# Editing a nanobody against a PF08974 domain protein

The target, a PF08974 domain protein from Propionibacterium acidifaciens: MLISCFVAPDDEQAAQVIDWPSGPVEPAGDAEGQDAFPVVDTKIEPVVTLTKLAEILSGIPYDELAADKRISTLLAQKDEYEVLVLTVSDSVKAALAGASDEDLVRAAGPWSQIEEFHGLIDPDDLLEVMRELGLLARQAVDSGHSMYVWWCA

The starting nanobody: QVQLQESGGGLVQAGGSLRLSCAASGSISTFNIMGWYRQAPGKQRELVAHSTRNGSTKYADSVKGRFTISRDNAKNTVYLQMNSLKPEDTAVYYCNAVVLRSSGSIDKYWGQGTQVTVSS

Every structure and binding outcome here is predicted; none is measured. Numbering is sequential along each chain, not by an antibody scheme.

The site spans target loops and strands, plus helical Glu116. The binder's Ile33, His50 and Val98 gather around target Tyr81, while its Leu100 and Ile106 cover target Leu84 and Trp151. Binder Arg45 and Lys108 form salt bridges with target Glu80 and Glu82, respectively.

## Variant 1: leucine 100 to isoleucine

With leucine 100 changed to isoleucine in CDR3, predicted binding goes down from the start. Leu100 rests against target Leu84 and Trp151, whereas the variant cannot be placed confidently. Branching closer to the backbone may fit this hydrophobic patch less well.

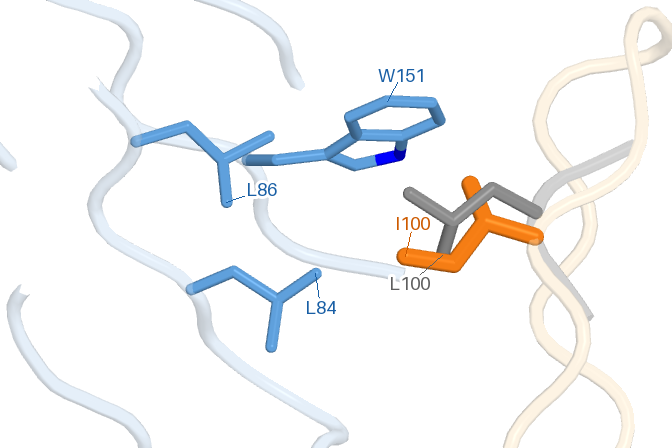
Leucine 100 (gray) to isoleucine (orange), with target Leu84, Leu86 and Trp151 in blue. Dashes in these pictures mark polar contacts in a single prediction; a bond that most other predictions lack is treated as absent in the text.

## Variant 2: arginine 101 to leucine

Within CDR3, changing arginine 101 to leucine decreases predicted affinity. Arg101 only grazes target Glu45 and Trp151, yet the variant yields no reliable complex. A positive charge near Glu45 may help, but such faint contacts do not establish the cause.

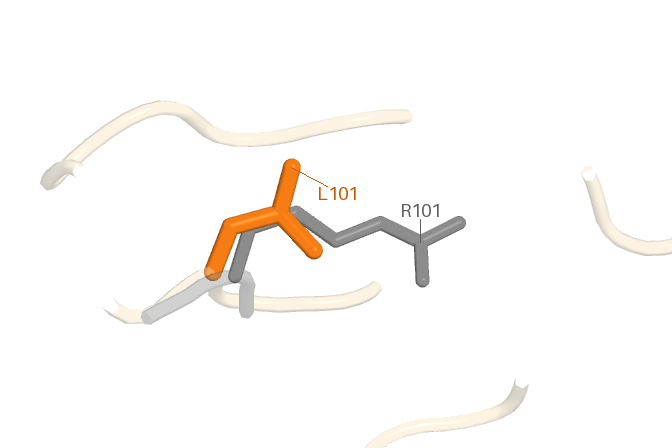
Arginine 101 to leucine, with no target residue near enough to draw.

## Variant 3: isoleucine 106 to glycine

The edit is isoleucine 106 to glycine in CDR3, and the predicted outcome is a decline in binding. Ile106 lies against target Leu84, Trp151 and Ala153. Glycine has no side chain to cover them, which may be why the binder's placement becomes uncertain.

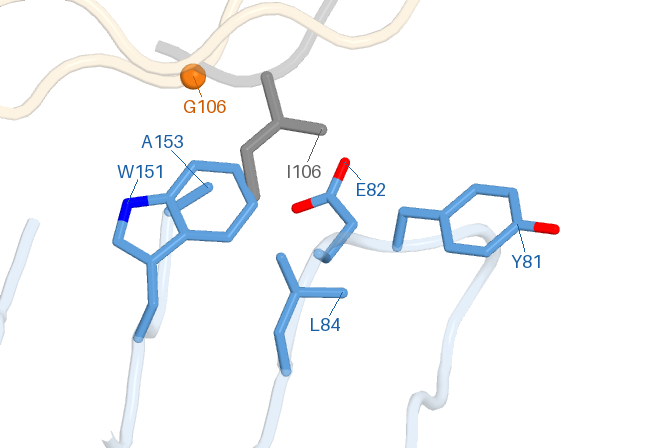
Isoleucine 106 to glycine, with target Tyr81, Glu82, Leu84, Trp151 and Ala153.

## Variant 4: arginine 53 to alanine

With arginine 53 changed to alanine in CDR2, predicted binding goes up sharply. Neither residue holds a steady target contact, but binder Phe31 gains packing against target Val47, Val48 and Ile71. Removing a long, charged side chain may let neighbouring loops settle differently. This becomes the running best, and Ala53 carries forward.

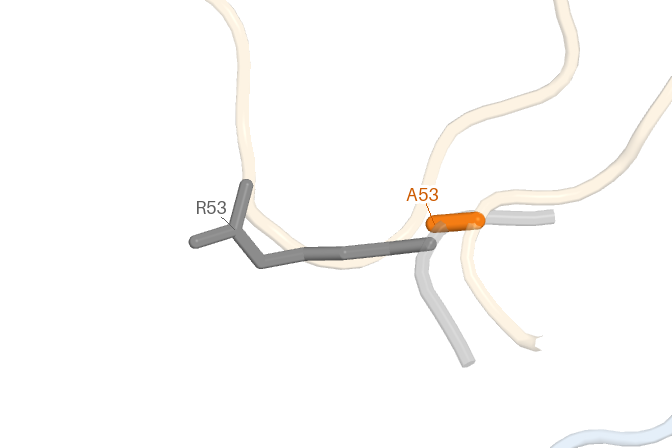
Arginine 53 to alanine, with no target residue within drawing range.

## Variant 5: serine 56 to tyrosine

Changing CDR2 serine 56 to tyrosine lowers modelled affinity relative to the running best. Ser56 brushes target Thr73; tyrosine packs against Thr73 and Leu74 and hydrogen-bonds to the Leu74 backbone. Binder Tyr37 gains a hydrogen bond to target Tyr81, while binder Lys108 loses one to the target's Glu80 backbone. These mostly added contacts do not readily explain the decline.

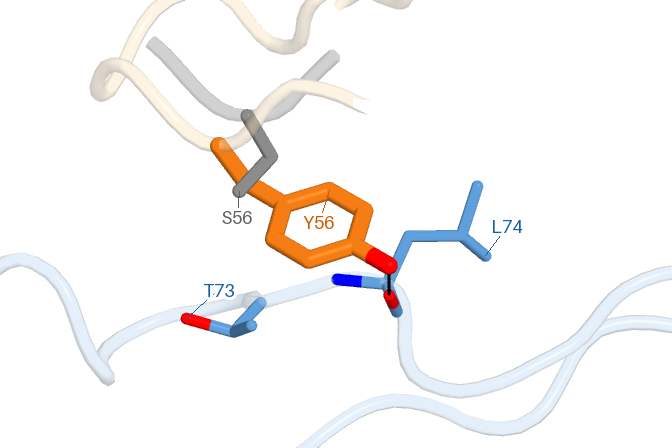
Serine 56 to tyrosine, beside target Thr73 and Leu74.

## Variant 6: valine 98 to tryptophan

CDR3 takes the edit valine 98 to tryptophan, and the computed result is a large decline in binding. Val98 sits against target Tyr81, but the variant has no dependable docked arrangement. The bulky indole probably crowds a space that suits valine.

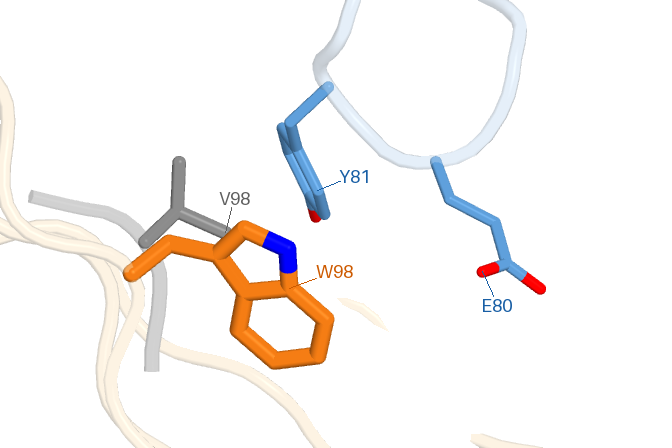
Valine 98 to tryptophan, beside target Glu80 and Tyr81.

## Variant 7: glycine 104 to asparagine

When CDR3 glycine 104 becomes asparagine, predicted binding falls steeply. The backbone hydrogen bond to target Trp151 persists. Asparagine adds packing against target Met1, Ile3 and Glu45, plus hydrogen bonds to the Lys43 and Glu45 backbones. The loop may need a conformation that glycine adopts more easily.

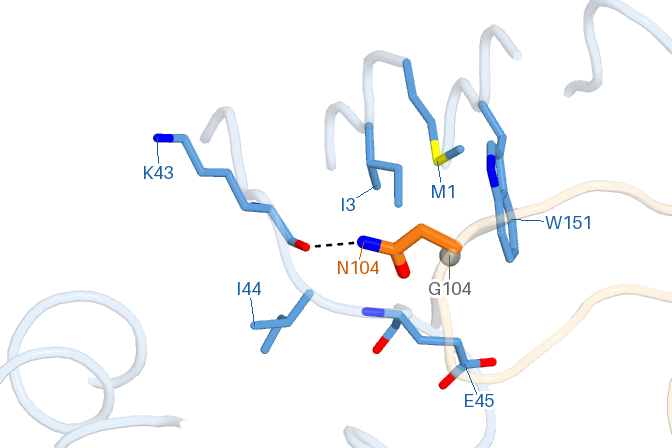
Glycine 104 to asparagine, with target Met1, Ile3, Lys43, Glu45 and Trp151.

## Variant 8: glycine 104 to leucine

Changing glycine 104 to leucine decreases the binder's expected affinity. Leucine keeps the backbone bond to target Trp151 and packs against Met1, Ile3, Lys43, Glu45 and Trp151, while binder Ile106 reaches target Tyr81. Polar and hydrophobic replacements both lose despite extra contacts, suggesting that glycine's smallness or flexibility matters.

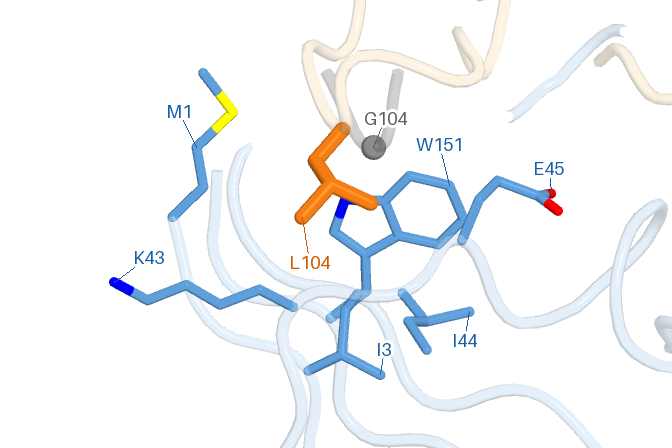
Glycine 104 to leucine, with target Met1, Ile3, Lys43, Glu45 and Trp151.

## Variant 9: isoleucine 106 to glycine

The edit is isoleucine 106 to glycine, now alongside Ala53, and the predicted outcome is a large decline in binding. Without isoleucine against target Leu84, Trp151 and Ala153, no trustworthy complex emerges. Ala53 apparently cannot compensate.

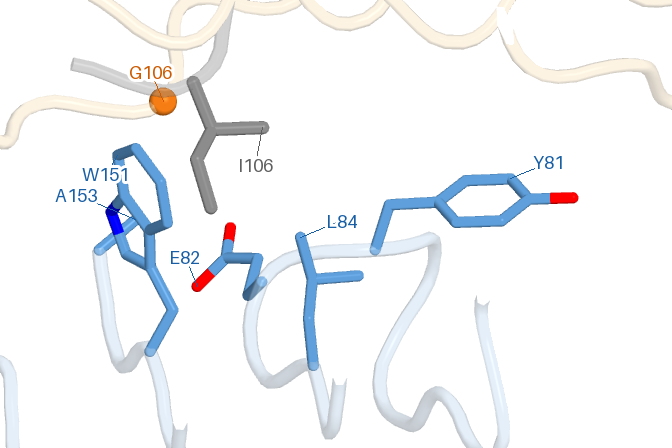
Isoleucine 106 to glycine, near target Leu84, Trp151 and Ala153.

## Variant 10: serine 105 to asparagine

With CDR3 serine 105 changed to asparagine, predicted binding stays about level. Both small polar residues merely skim target Trp151, so this side chain probably contributes little. The running best keeps Ser105.

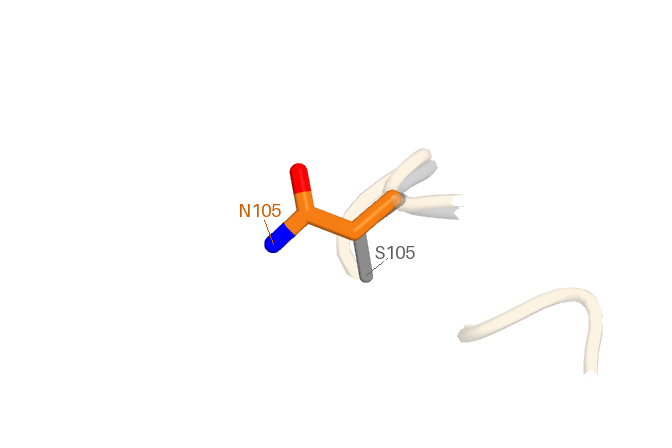
Serine 105 to asparagine, with no target residue close enough to show.

## Variant 11: lysine 58 to methionine

Within CDR2, changing lysine 58 to methionine greatly increases predicted affinity. Lys58 has no lasting target contact, and methionine only brushes target Leu75. Binder Phe31 loses its packing against target Val47, Val48 and Ile71. An uncharged side chain may suit the leucine's surroundings, but the contacts do not account for so large a gain. Met58 joins Ala53 in the running best.

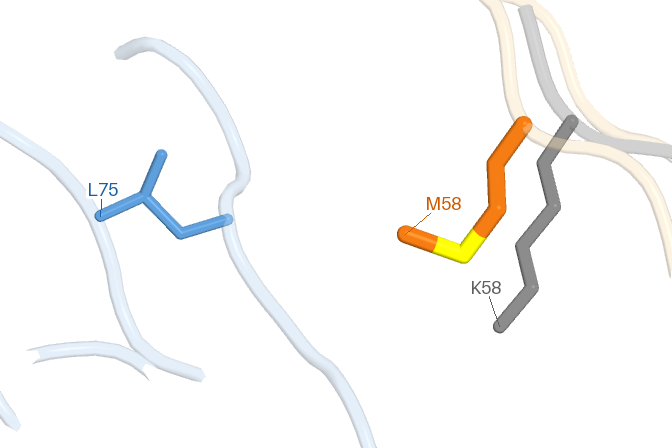
Lysine 58 to methionine, beside target Leu75.

## Variant 12: leucine 100 to isoleucine

The new running best takes the edit leucine 100 to isoleucine, and the result is a large decline in modelled binding. Both isomers contact target Leu84 and Trp151, and binder Ser102 adds packing against target Val48. With the same partners retained, side-chain shape is a plausible cause.

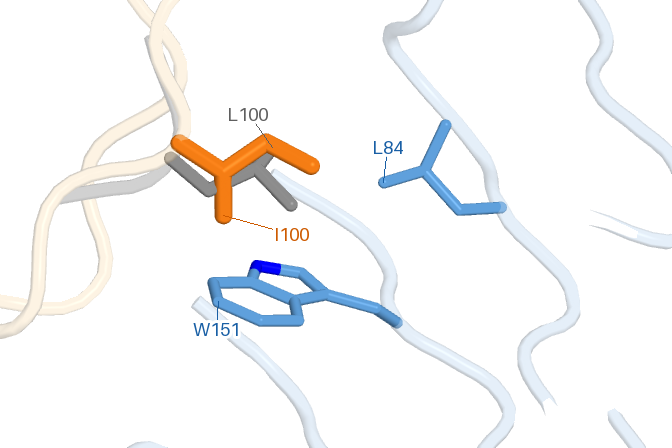
Leucine 100 to isoleucine, with target Leu84 and Trp151.

## Variant 13: glycine 104 to leucine

With glycine 104 changed to leucine in this background, predicted binding goes down. The backbone bond to target Trp151 survives, and leucine again meets Met1, Ile3, Lys43, Glu45 and Trp151. Binder Ile106 gains contact with target Tyr81, and binder Lys108 hydrogen-bonds to the target's Glu80 backbone. A cost in loop geometry may outweigh these additions.

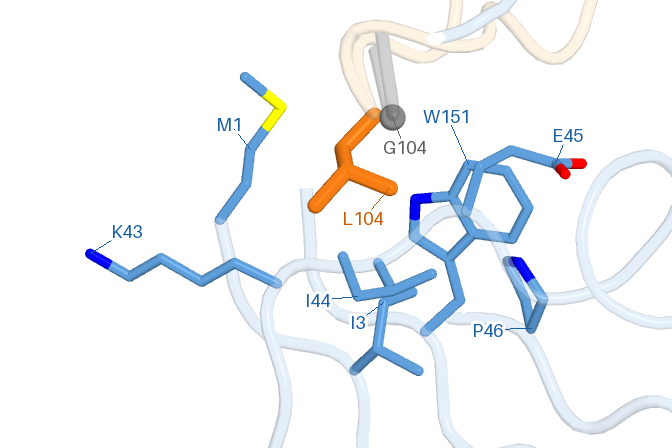
Glycine 104 to leucine, near target Met1, Ile3, Lys43, Glu45 and Trp151.

## Variant 14: isoleucine 106 to glycine

Changing isoleucine 106 to glycine alongside Ala53 and Met58 greatly decreases computed affinity. The side chain covering target Leu84, Trp151 and Ala153 is gone, and placement is again uncertain. Losses in every background suggest that Ile106 is a hydrophobic anchor.

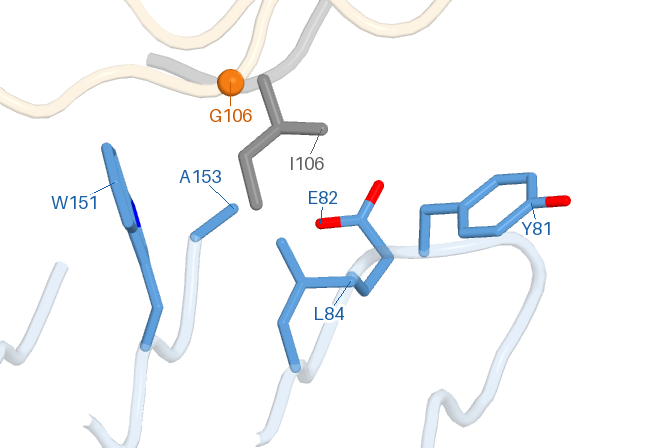
Isoleucine 106 to glycine, beside target Leu84, Trp151 and Ala153.

## Variant 15: lysine 108 to arginine

The edit is lysine 108 to arginine in CDR3, and the predicted outcome is a steep decline in binding. Arginine preserves lysine's salt bridge to target Glu82 and adds packing against Tyr81 and Glu82. Its broader tip may fit less comfortably, though the contacts reveal no clear penalty.

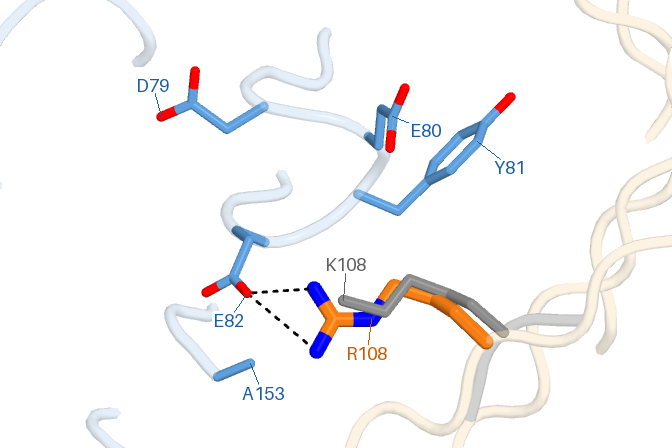
Lysine 108 to arginine, with target Asp79, Glu80, Tyr81, Glu82 and Ala153.

## Variant 16: isoleucine 106 to leucine

When isoleucine 106 becomes leucine, predicted binding drops sharply. Leucine retains target Leu84 and Trp151 but loses Ala153. Binder Leu100 leaves target Leu84, binder Ser102 leaves target Glu116, and binder Gly104 loses its backbone bond to target Trp151. New packing of binder Phe31 against target Ser72 and binder Leu100 against target Glu45 does not compensate. The altered branching seems to shift CDR3.

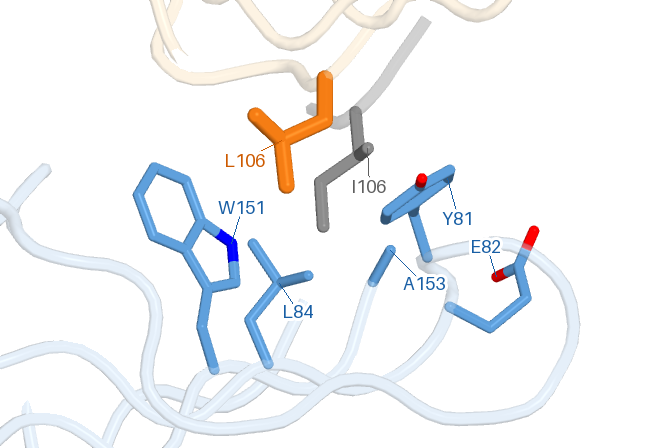
Isoleucine 106 to leucine, with target Leu84, Trp151 and Ala153.

## Variant 17: valine 98 to tyrosine

Changing valine 98 to tyrosine greatly reduces expected affinity. Tyrosine keeps contact with target Tyr81 and reaches Glu80, which binder Trp110 no longer packs against. Binder Phe31 gains target Val47 and Ser72, and binder Ser102 hydrogen-bonds to the target's Glu116 backbone. As with tryptophan, an aromatic ring appears too large here.

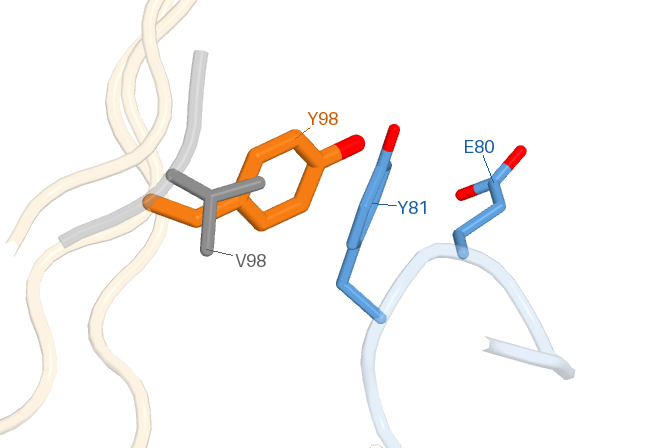
Valine 98 to tyrosine, beside target Glu80 and Tyr81.

## Variant 18: histidine 50 to leucine

CDR2 takes the edit histidine 50 to leucine, and the outcome is essentially no change in predicted binding. Leucine gives up the hydrogen bond to target Tyr81 but still packs there and reaches Leu74. Binder Thr52 and Met58 also settle against target Leu74, and Met58 against Leu75. Added packing may offset the lost bond. The running best keeps His50.

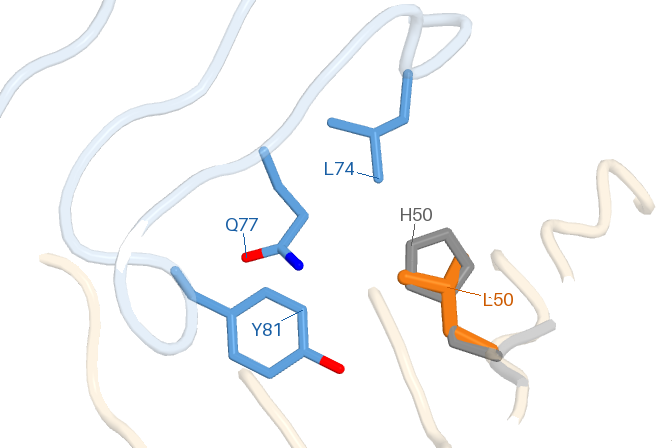
Histidine 50 to leucine, with target Leu74, Gln77 and Tyr81.

## The final design and what the target wants

The overall best combines arginine 53 to alanine with lysine 58 to methionine. It has a confidently modelled interface and is predicted to bind far better than the start.

Its sequence: QVQLQESGGGLVQAGGSLRLSCAASGSISTFNIMGWYRQAPGKQRELVAHSTANGSTMYADSVKGRFTISRDNAKNTVYLQMNSLKPEDTAVYYCNAVVLRSSGSIDKYWGQGTQVTVSS

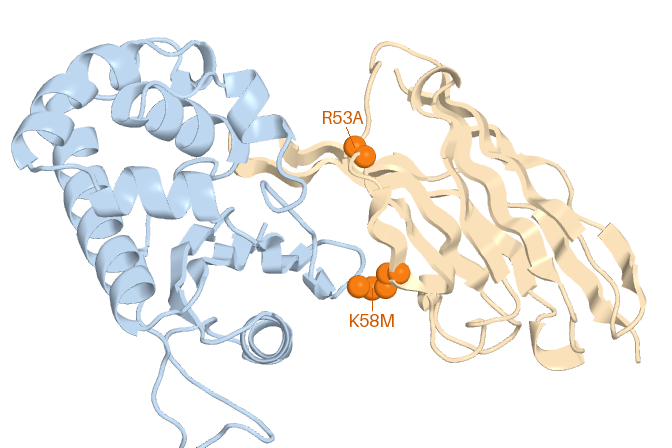
The final complex, with the target pale blue, the binder pale orange, and the Ala53 and Met58 side chains as orange spheres.

The predictions favor a closely fitted CDR3 over target Leu84 and Trp151: leucine at binder position 100, isoleucine at 106 reaching Ala153, and glycine at 104, whose backbone bonds to Trp151. Around target Tyr81, they favor a compact valine at 98 alongside binder Ile33 and Tyr37, and accept histidine or leucine at 50. Binder Arg45 and Lys108 pair with target Glu80 and Glu82, with lysine preferred over arginine at 108. At the CDR2 margin, they favor alanine at 53 and methionine at 58 over the original positive residues, for reasons the contacts leave open.

They disfavor aromatic bulk at 56 or 98, asparagine or leucine at 104, leucine at 101, glycine at 106, and exchanging leucine and isoleucine at 100 or 106. On this target, preserving the modelled core fit appears to matter more than adding contacts.